Q: The target is the cyanobacterial phycobilisome degradation protein NblA: MTDNPSTLRMEQQFRLKMLGDAVKGASHEQLEELFLEASRQLMLKDNWIHQMFRECHFSGFPGLKKST

The starting binder is a nanobody: QVQLVESGGGLVQAGDSLRLSCAASGRTSDTYSMAWFRQAPGKEREFVAAIFLLLDVTYYADSVRGRFTISKDNAKNTVNLRMNSLKSEDTAIYYCAALTEFLLGPSPNEEEYDYWGQGTQVTVSS

Predicted complex (target, then binder):
Amino acid sequence: MTDNPSTLRMEQQFRLKMLGDAVKGASHEQLEELFLEASRQLMLKDNWIHQMFRECHFSGFPGLKKST
Amino acid sequence: QVQLVESGGGLVQAGDSLRLSCAASGRTSDTYSMAWFRQAPGKEREFVAAIFLLLDVTYYADSVRGRFTISKDNAKNTVNLRMNSLKSEDTAIYYCAALTEFLLGPSPNEEEYDYWGQGTQVTVSS
């Protein structure tokens, strides 16, 4: 149930709420810096996820998992 | 890769003020949060205060809120803890910690912090 990768766990939801409270007092410049850094981290995590899928498909069961 | 050195500890009387400093060196560009923890004899280490460096937002344990202030000095690459109205229960070893993973803010959980100083003793006598 709580292991669904498409939904936030309760700990993650709480952390997001805390961040929401914290940004209310931030200057525009601080929000810009946070947004750009968070975006950079998303891109890096996307790269790592892509790398893991490439390694899994190449080293897994060749021809076993077929979808068009 | 990040080194943390605490300073400013000592022996003071109840009601006094004391200022701790934490100097960070090495590869500090990836430090997103810094925090202070403390450990009294025979007790578990507990959260004291933290700062989210990108937003300058500060967080405090209930036991120190209103008495302690965490702040940063970017020019000196330091984080300070000013402790006012000290009580005997504030006696502890104070540790500085750095969080170098992007977790959208600091945490009260010591396990999330990557780098630790060696600690500085604060003793408050009555």
């Amino acid at each position: 149930m709580t292991d669904n990768p498409s939904t936030l766990r309760m700990e993650q939801q709480f952390r997001l709420k805390m961040l929401g409270d914290a940004v209310k007092g931030a200057s525009h410049e601080q929000l810009e810096e946070l947004f750009l850094e968070a975006s950079r981290q998303l891109m890096l995590k996307d790269n790592w996820i892509h790398q893991m899928f490439r390694e899994c498909h190449f080293s897994g069961f060749p021809g076993l998992k077929k979808s068009t | 890769q990040v080194q943390l050195v605490e300073s400013g500890g000592g022996l003071v009387q109840a009601g006094d003020s004391l200022r701790l400093s934490c100097a960070a060196s090495g590869r500090t560009s990836d430090t997103y949060s810094m925090a202070w923890f403390r450990q009294a004899p025979g007790k578990e280490r507990e959260f004291v205060a933290a700062i989210f460096l990108l937003l300058d937002v500060t967080y405090y344990a209930d036991s120190v809120r209103g008495r302690f202030t965490i702040s940063k000095d970017n020019a000196k690459n330091t984080v300070n803890l000013r402790m006012n109205s000290l009580k005997s229960e504030d006696t502890a070893i104070y540790y500085c910690a750095a969080l170098t993973e992007f977790l959208l803010g600091p945490s009260p959980n010591e396990e999330e912090y990557d780098y630790w100083g060696q600690g500085t003793q604060v003793t408050v006598s009555s």

How does it sit?

A: It lies against the target's helices. Numbering is sequential along each chain, not an antibody scheme. In the binder's CDR2, Phe52, Leu54, Leu55 and Val57 together cover target Leu19, Ala22, Val23, Gln30, Leu34 and Glu37. CDR3 lays Phe102 along target Leu34, Glu37, Ala38 and Gln41, and Leu104 against target Leu19. In CDR1, Tyr32 hydrogen-bonds to target Glu37.

All structures and effects on binding here are computed from a model of the interface, not measured.

Q: Does p.Leu54Ile make this a better binder?

A: Yes, it is predicted to. Leu54 rests against target Glu37, while Ile54 also reaches Glu33 and Leu34. Branching nearer the backbone probably fits this stretch of helix more snugly. This variant becomes the current lead.

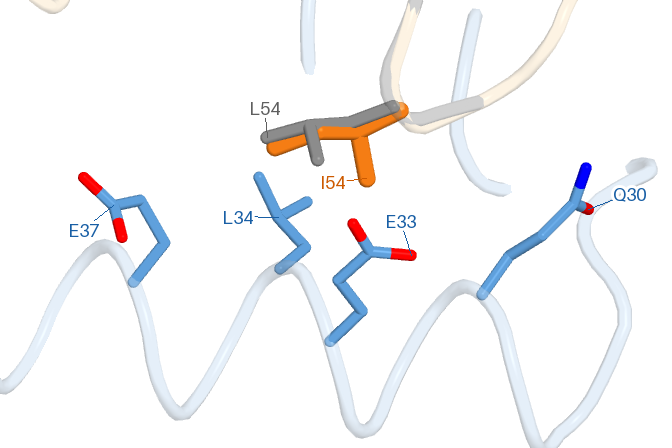
Binder p.Leu54Ile beside target Gln30, Glu33, Leu34 and Glu37, with the old side chain gray, the new one orange and target residues blue. Dashes in these pictures mark polar contacts in a single prediction; the text counts only contacts that most of the models share.

Q: Claim: the p.Phe52Asn + p.Phe102Ile variant and the current lead bind about equally. True or false?

A: True, as predicted. The small, polar Asn52 gives up the phenylalanine's contact with target Leu19. Ile102 adds contact with target Leu34 and a backbone hydrogen bond to Gln41, and binder Glu101 forms a salt bridge with target Lys45. Gains and losses may cancel, and neither substitution is kept.

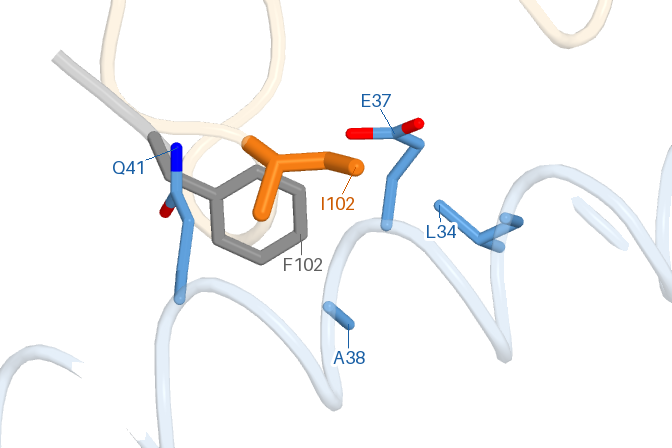
Binder p.Phe102Ile beside target Leu34, Glu37, Ala38 and Gln41.

Q: Can you tell me whether p.Asp30Leu + p.Leu55His + p.Leu104Asp improves affinity?

A: No, predicted affinity drops sharply, and the binder has no reliable placement. In the current lead, Asp30 pairs with target Arg40, Leu55 nestles among target Ala22, Val23 and Leu34, and Leu104 meets target Arg15 and Leu19. Removing a salt bridge and making hydrophobic contacts polar could each hurt.

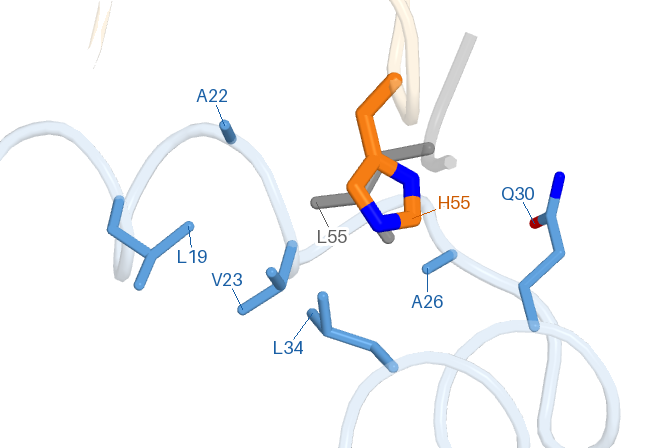
Binder p.Leu55His beside target Leu19, Ala22, Val23, Ala26, Gln30 and Leu34.

Q: Is binding better after p.Phe52Trp + p.Gly105Pro, or not?

A: Not better; it is predicted to be worse, with an uncertain pose. Phe52 lies against target Leu19, and Gly105 only grazes target Arg15. Tryptophan adds bulk and proline restricts the backbone, but their effects cannot be separated here.

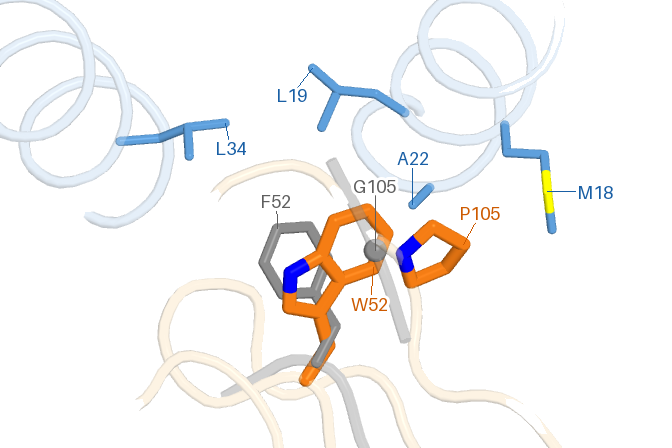
Binder p.Phe52Trp + p.Gly105Pro beside target Met18, Leu19, Ala22 and Leu34.

Q: Does p.Tyr32Arg + p.Ile54Leu represent an improvement?

A: No, a large predicted regression, with no dependable pose. Tyr32 hydrogen-bonds to target Glu37 and Gln41, and Leu54 undoes the earlier gain. This variant differs from the start only by Arg32, so arginine seems poorly suited here despite the acidic Glu37, perhaps because target Arg40 is also near.

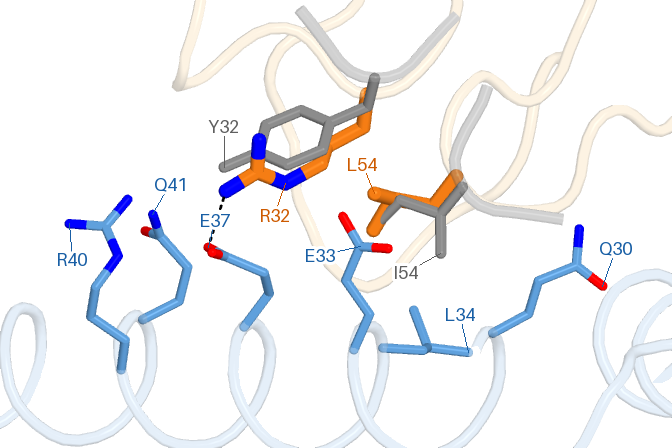
Binder p.Tyr32Arg + p.Ile54Leu beside target Gln30, Glu33, Leu34, Glu37, Arg40 and Gln41.

Q: Does p.Ile54Ser + p.Leu104Asp make a better binder?

A: No, a far worse one by prediction, and its position is unresolved. Serine is probably too small to replace Ile54 against target Glu33, Leu34 and Glu37. Asp104 might suit target Arg15, but it puts a charge where leucine meets target Leu19.

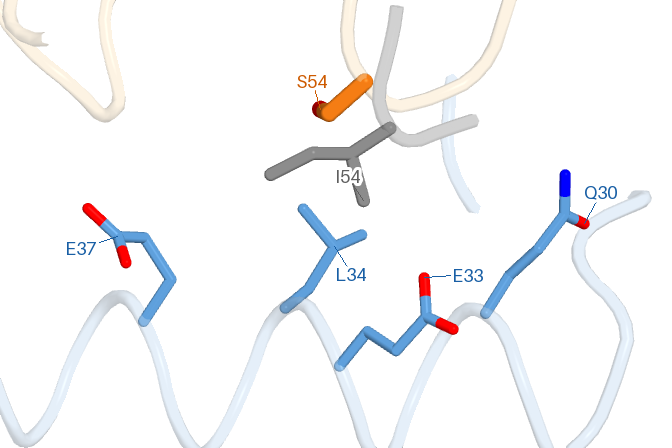
Binder p.Ile54Ser beside target Gln30, Glu33, Leu34 and Glu37.

Q: True or false: p.Phe52Tyr + p.Ile54Ser + p.Leu103Phe binds about as well as the current lead?

A: False; modelled binding is much worse, without a trustworthy pose. Tyrosine adds a hydroxyl to the ring that meets target Leu19, while Leu103 has no stable contact to lose. Losing the packing of Ile54 is again a plausible cause, though it is not isolated.

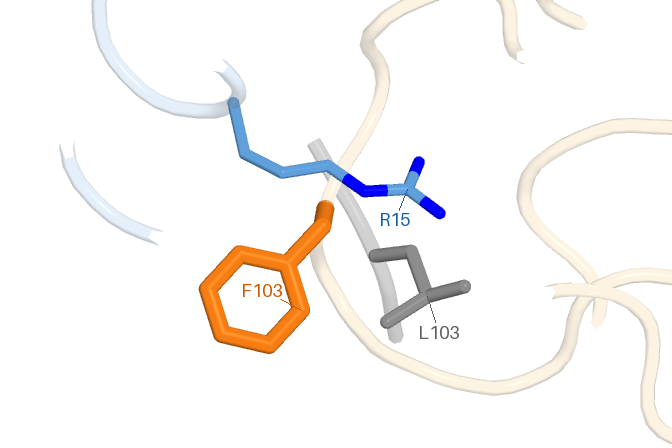
Binder p.Leu103Phe beside target Arg15.

Q: Can you say whether p.Ile54Arg improves affinity?

A: No, expected affinity drops, and the pose becomes uncertain. Target Glu33 and Glu37 might seem to invite a positive charge, but Ile54 packs against them and Leu34. Compact hydrophobic shape appears to matter more here than charge pairing.

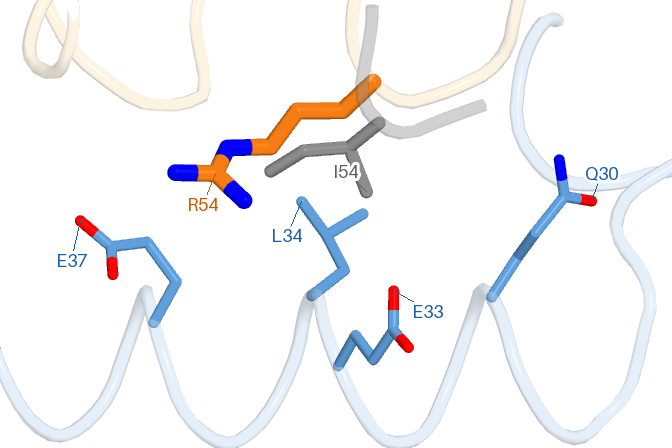
Binder p.Ile54Arg beside target Gln30, Glu33, Leu34 and Glu37.

Q: Is binding better after p.Val57Gly?

A: No, it is computed to be worse, with no clear placement. Val57 touches target Ala22. Glycine removes that side chain and may also loosen CDR2.

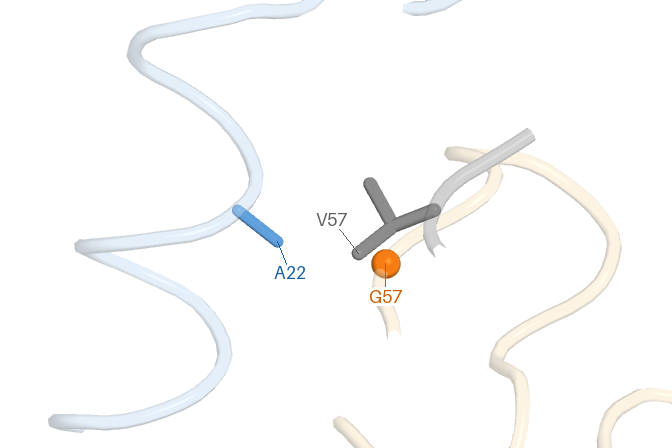
Binder p.Val57Gly beside target Ala22.

Q: Is p.Tyr32Gln + p.Tyr59Arg + p.Gly105Arg an improvement?

A: No, a steep predicted regression, and no pose can be trusted. Glutamine replaces the ring lying against target Glu37. The arginines go where Tyr59 brushes target Met18 and Ala22, and where Gly105 skims target Arg15. Repulsion from Arg15 is one possible contributor.

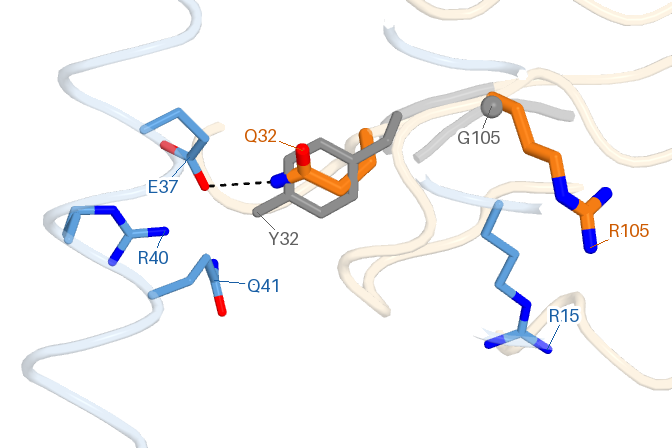
Binder p.Tyr32Gln + p.Gly105Arg beside target Arg15, Glu37, Arg40 and Gln41.

Q: Does p.Tyr32Ile + p.Phe102Leu make a better binder?

A: Yes, according to the prediction. Ile32 still rests against target Glu37, without the tyrosine's hydrogen bonds. Leu102 keeps target Ala38, trades Glu37 for Leu34, and hydrogen-bonds to Gln41 through the backbone. Binder Thr100 also bonds to target Gln41, and binder Glu101 pairs with target Lys45.

Similar gains accompany Ile102, so a smaller side chain here may let CDR3 settle closer, although neither substitution can take sole credit. Both enter the current lead.

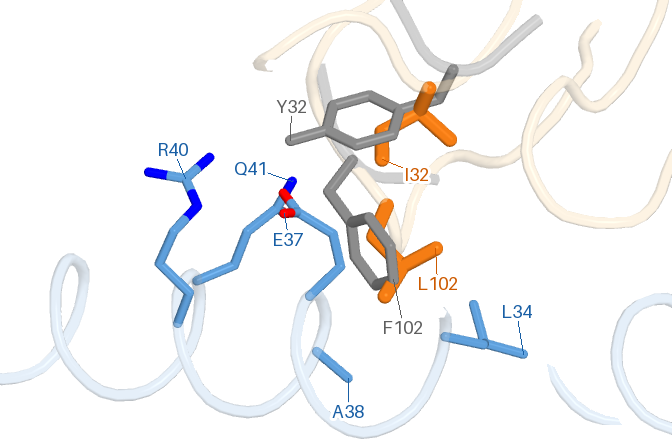
Binder p.Tyr32Ile + p.Phe102Leu beside target Leu34, Glu37, Ala38, Arg40 and Gln41.

Q: Claim: p.Asp30Glu + p.Leu102Phe + p.Leu103Arg binds about as well as the current lead. True or false?

A: False; predicted binding is far worse, and the pose is unreliable. Glu30 lengthens the partner of target Arg40, and Phe102 restores bulk beside target Leu34 and Ala38. Arg103 adds positive charge where leucine lightly touches target Arg15 and Lys45, which may repel it.

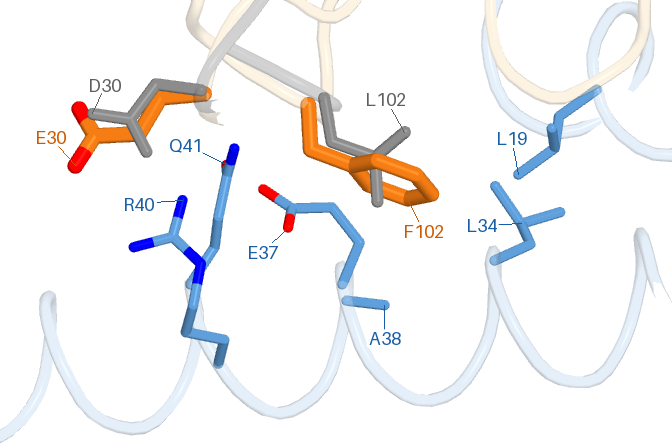
Binder p.Asp30Glu + p.Leu102Phe beside target Leu34, Glu37, Ala38, Arg40 and Gln41.

Q: Could you tell me whether p.Ile32Leu + p.Leu103Phe improves affinity?

A: No, modelled affinity falls. Leu32 meets target Glu37 as isoleucine does, and Phe103, like leucine, only skims the target. Binder Phe52 loses touch with target Leu34, but these small shifts do not clearly explain the decline.

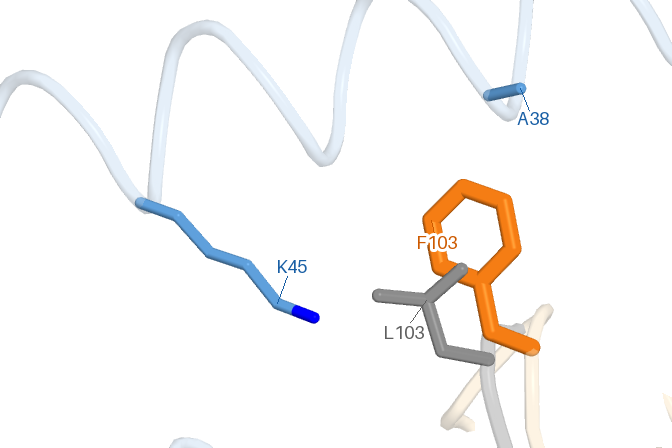
Binder p.Leu103Phe beside target Ala38 and Lys45.

Q: Is binding better after p.Leu103Ile + p.Leu104Phe + p.Gly105Pro, or not?

A: Better, the prediction says. Leu104 only grazes target Arg15, whereas Phe104 spreads across target Met18, Leu19 and Ala22. Pro105 adds contact with Met18 where glycine has no steady partner, and Ile103 stays peripheral. Binder Phe52 and Leu55 release target Leu19 and Ala22, and the backbone hydrogen bond to target Gln30 passes from Leu55 to Ile54.

CDR3 covering this hydrophobic patch probably explains the gain. Pro105 also appears in the weaker Trp52 variant, so context may matter. All three substitutions join the current lead.

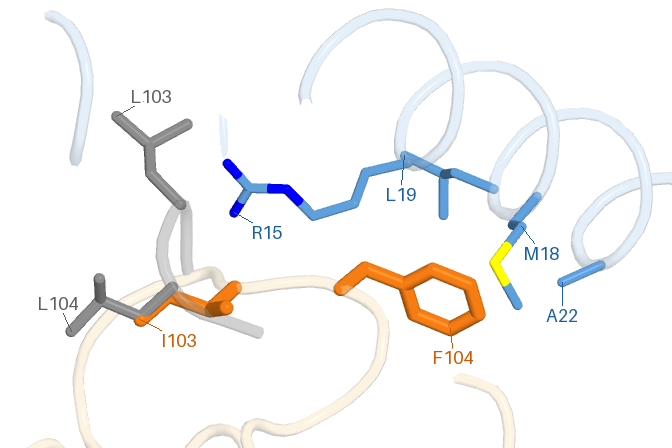
Binder p.Leu103Ile + p.Leu104Phe beside target Arg15, Met18, Leu19 and Ala22, with the old binder laid onto the new pose.

Q: Does p.Ile54Leu + p.Pro105Gly represent an improvement?

A: No, a large predicted regression. Leu54 loses target Glu33 and the bond to Gln30. Gly105 gains a backbone hydrogen bond to target Arg15 but leaves Met18, and binder Phe104 comes away from target Met18 and Leu19. Proline may be holding that ring in place, though both reversions could contribute.

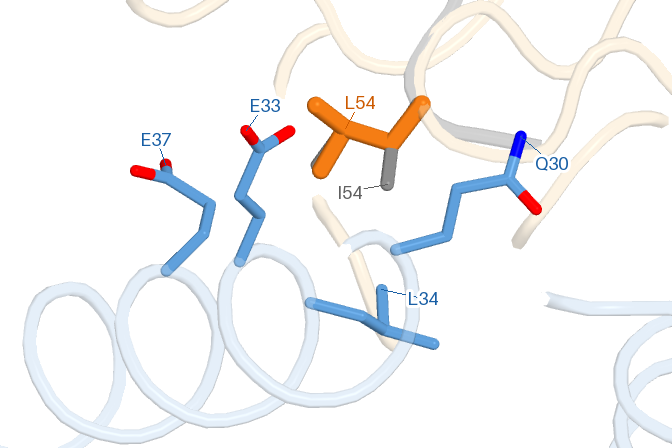
Binder p.Ile54Leu beside target Gln30, Glu33, Leu34 and Glu37.

Q: Does p.Glu101Arg + p.Leu102Phe + p.Pro105Ala make a better binder?

A: No, it is predicted to be much worse, with no convincing placement. Arg101 reverses a charge near target Lys45, Phe102 enlarges the residue against target Glu37 and Ala38, and Ala105 removes the ring touching target Met18. Any of these could be responsible.

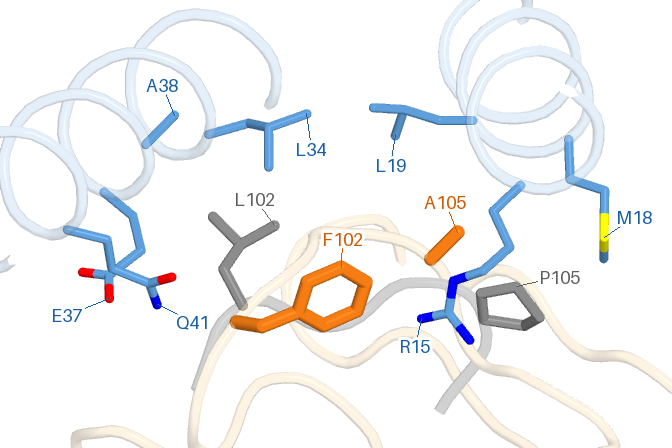
Binder p.Leu102Phe + p.Pro105Ala beside target Arg15, Met18, Leu19, Leu34, Glu37, Ala38 and Gln41.

Q: Which design is best overall?

A: The one carrying p.Tyr32Ile + p.Leu54Ile + p.Phe102Leu + p.Leu103Ile + p.Leu104Phe + p.Gly105Pro. It is predicted to bind far better than the start, with moderate confidence in its interface.

Its sequence is: QVQLVESGGGLVQAGDSLRLSCAASGRTSDTISMAWFRQAPGKEREFVAAIFLILDVTYYADSVRGRFTISKDNAKNTVNLRMNSLKSEDTAIYYCAALTELIFPPSPNEEEYDYWGQGTQVTVSS

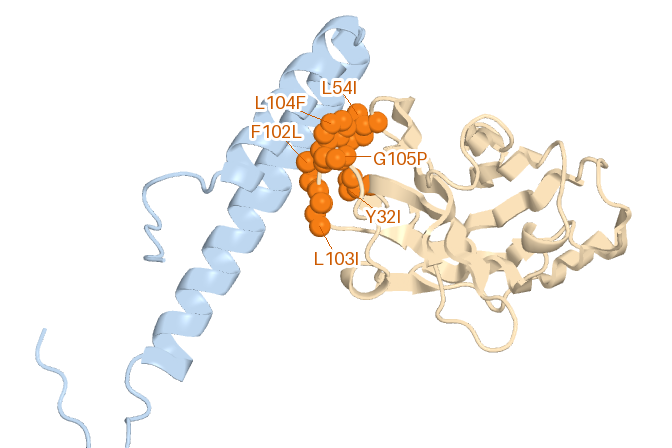
The whole final complex, with the target pale blue, the binder pale orange and side chains that differ from the start as orange spheres.

Q: What does this target want from a binder?

A: The predictions favor well-fitted hydrophobic side chains along its helices. On the binder, that means branched Ile54 against target Glu33, Leu34 and Glu37, with Phe52 and Leu55 also meeting Leu34 and Ile32 against Glu37. In CDR3, they favor a medium-sized aliphatic Leu102 beside target Ala38, and aromatic Phe104 followed by rigid Pro105 over the patch around target Met18. Backbone hydrogen bonds to target Gln30 and Gln41 complete the interface.

They disfavor arginine at binder positions 32 and 54, despite the nearby target glutamates, and glycine at 57. Less certainly, since these come only in combination, they argue against polar replacements at 54, 55 and 104, and against positive charge in CDR3 near target Arg15 and Lys45.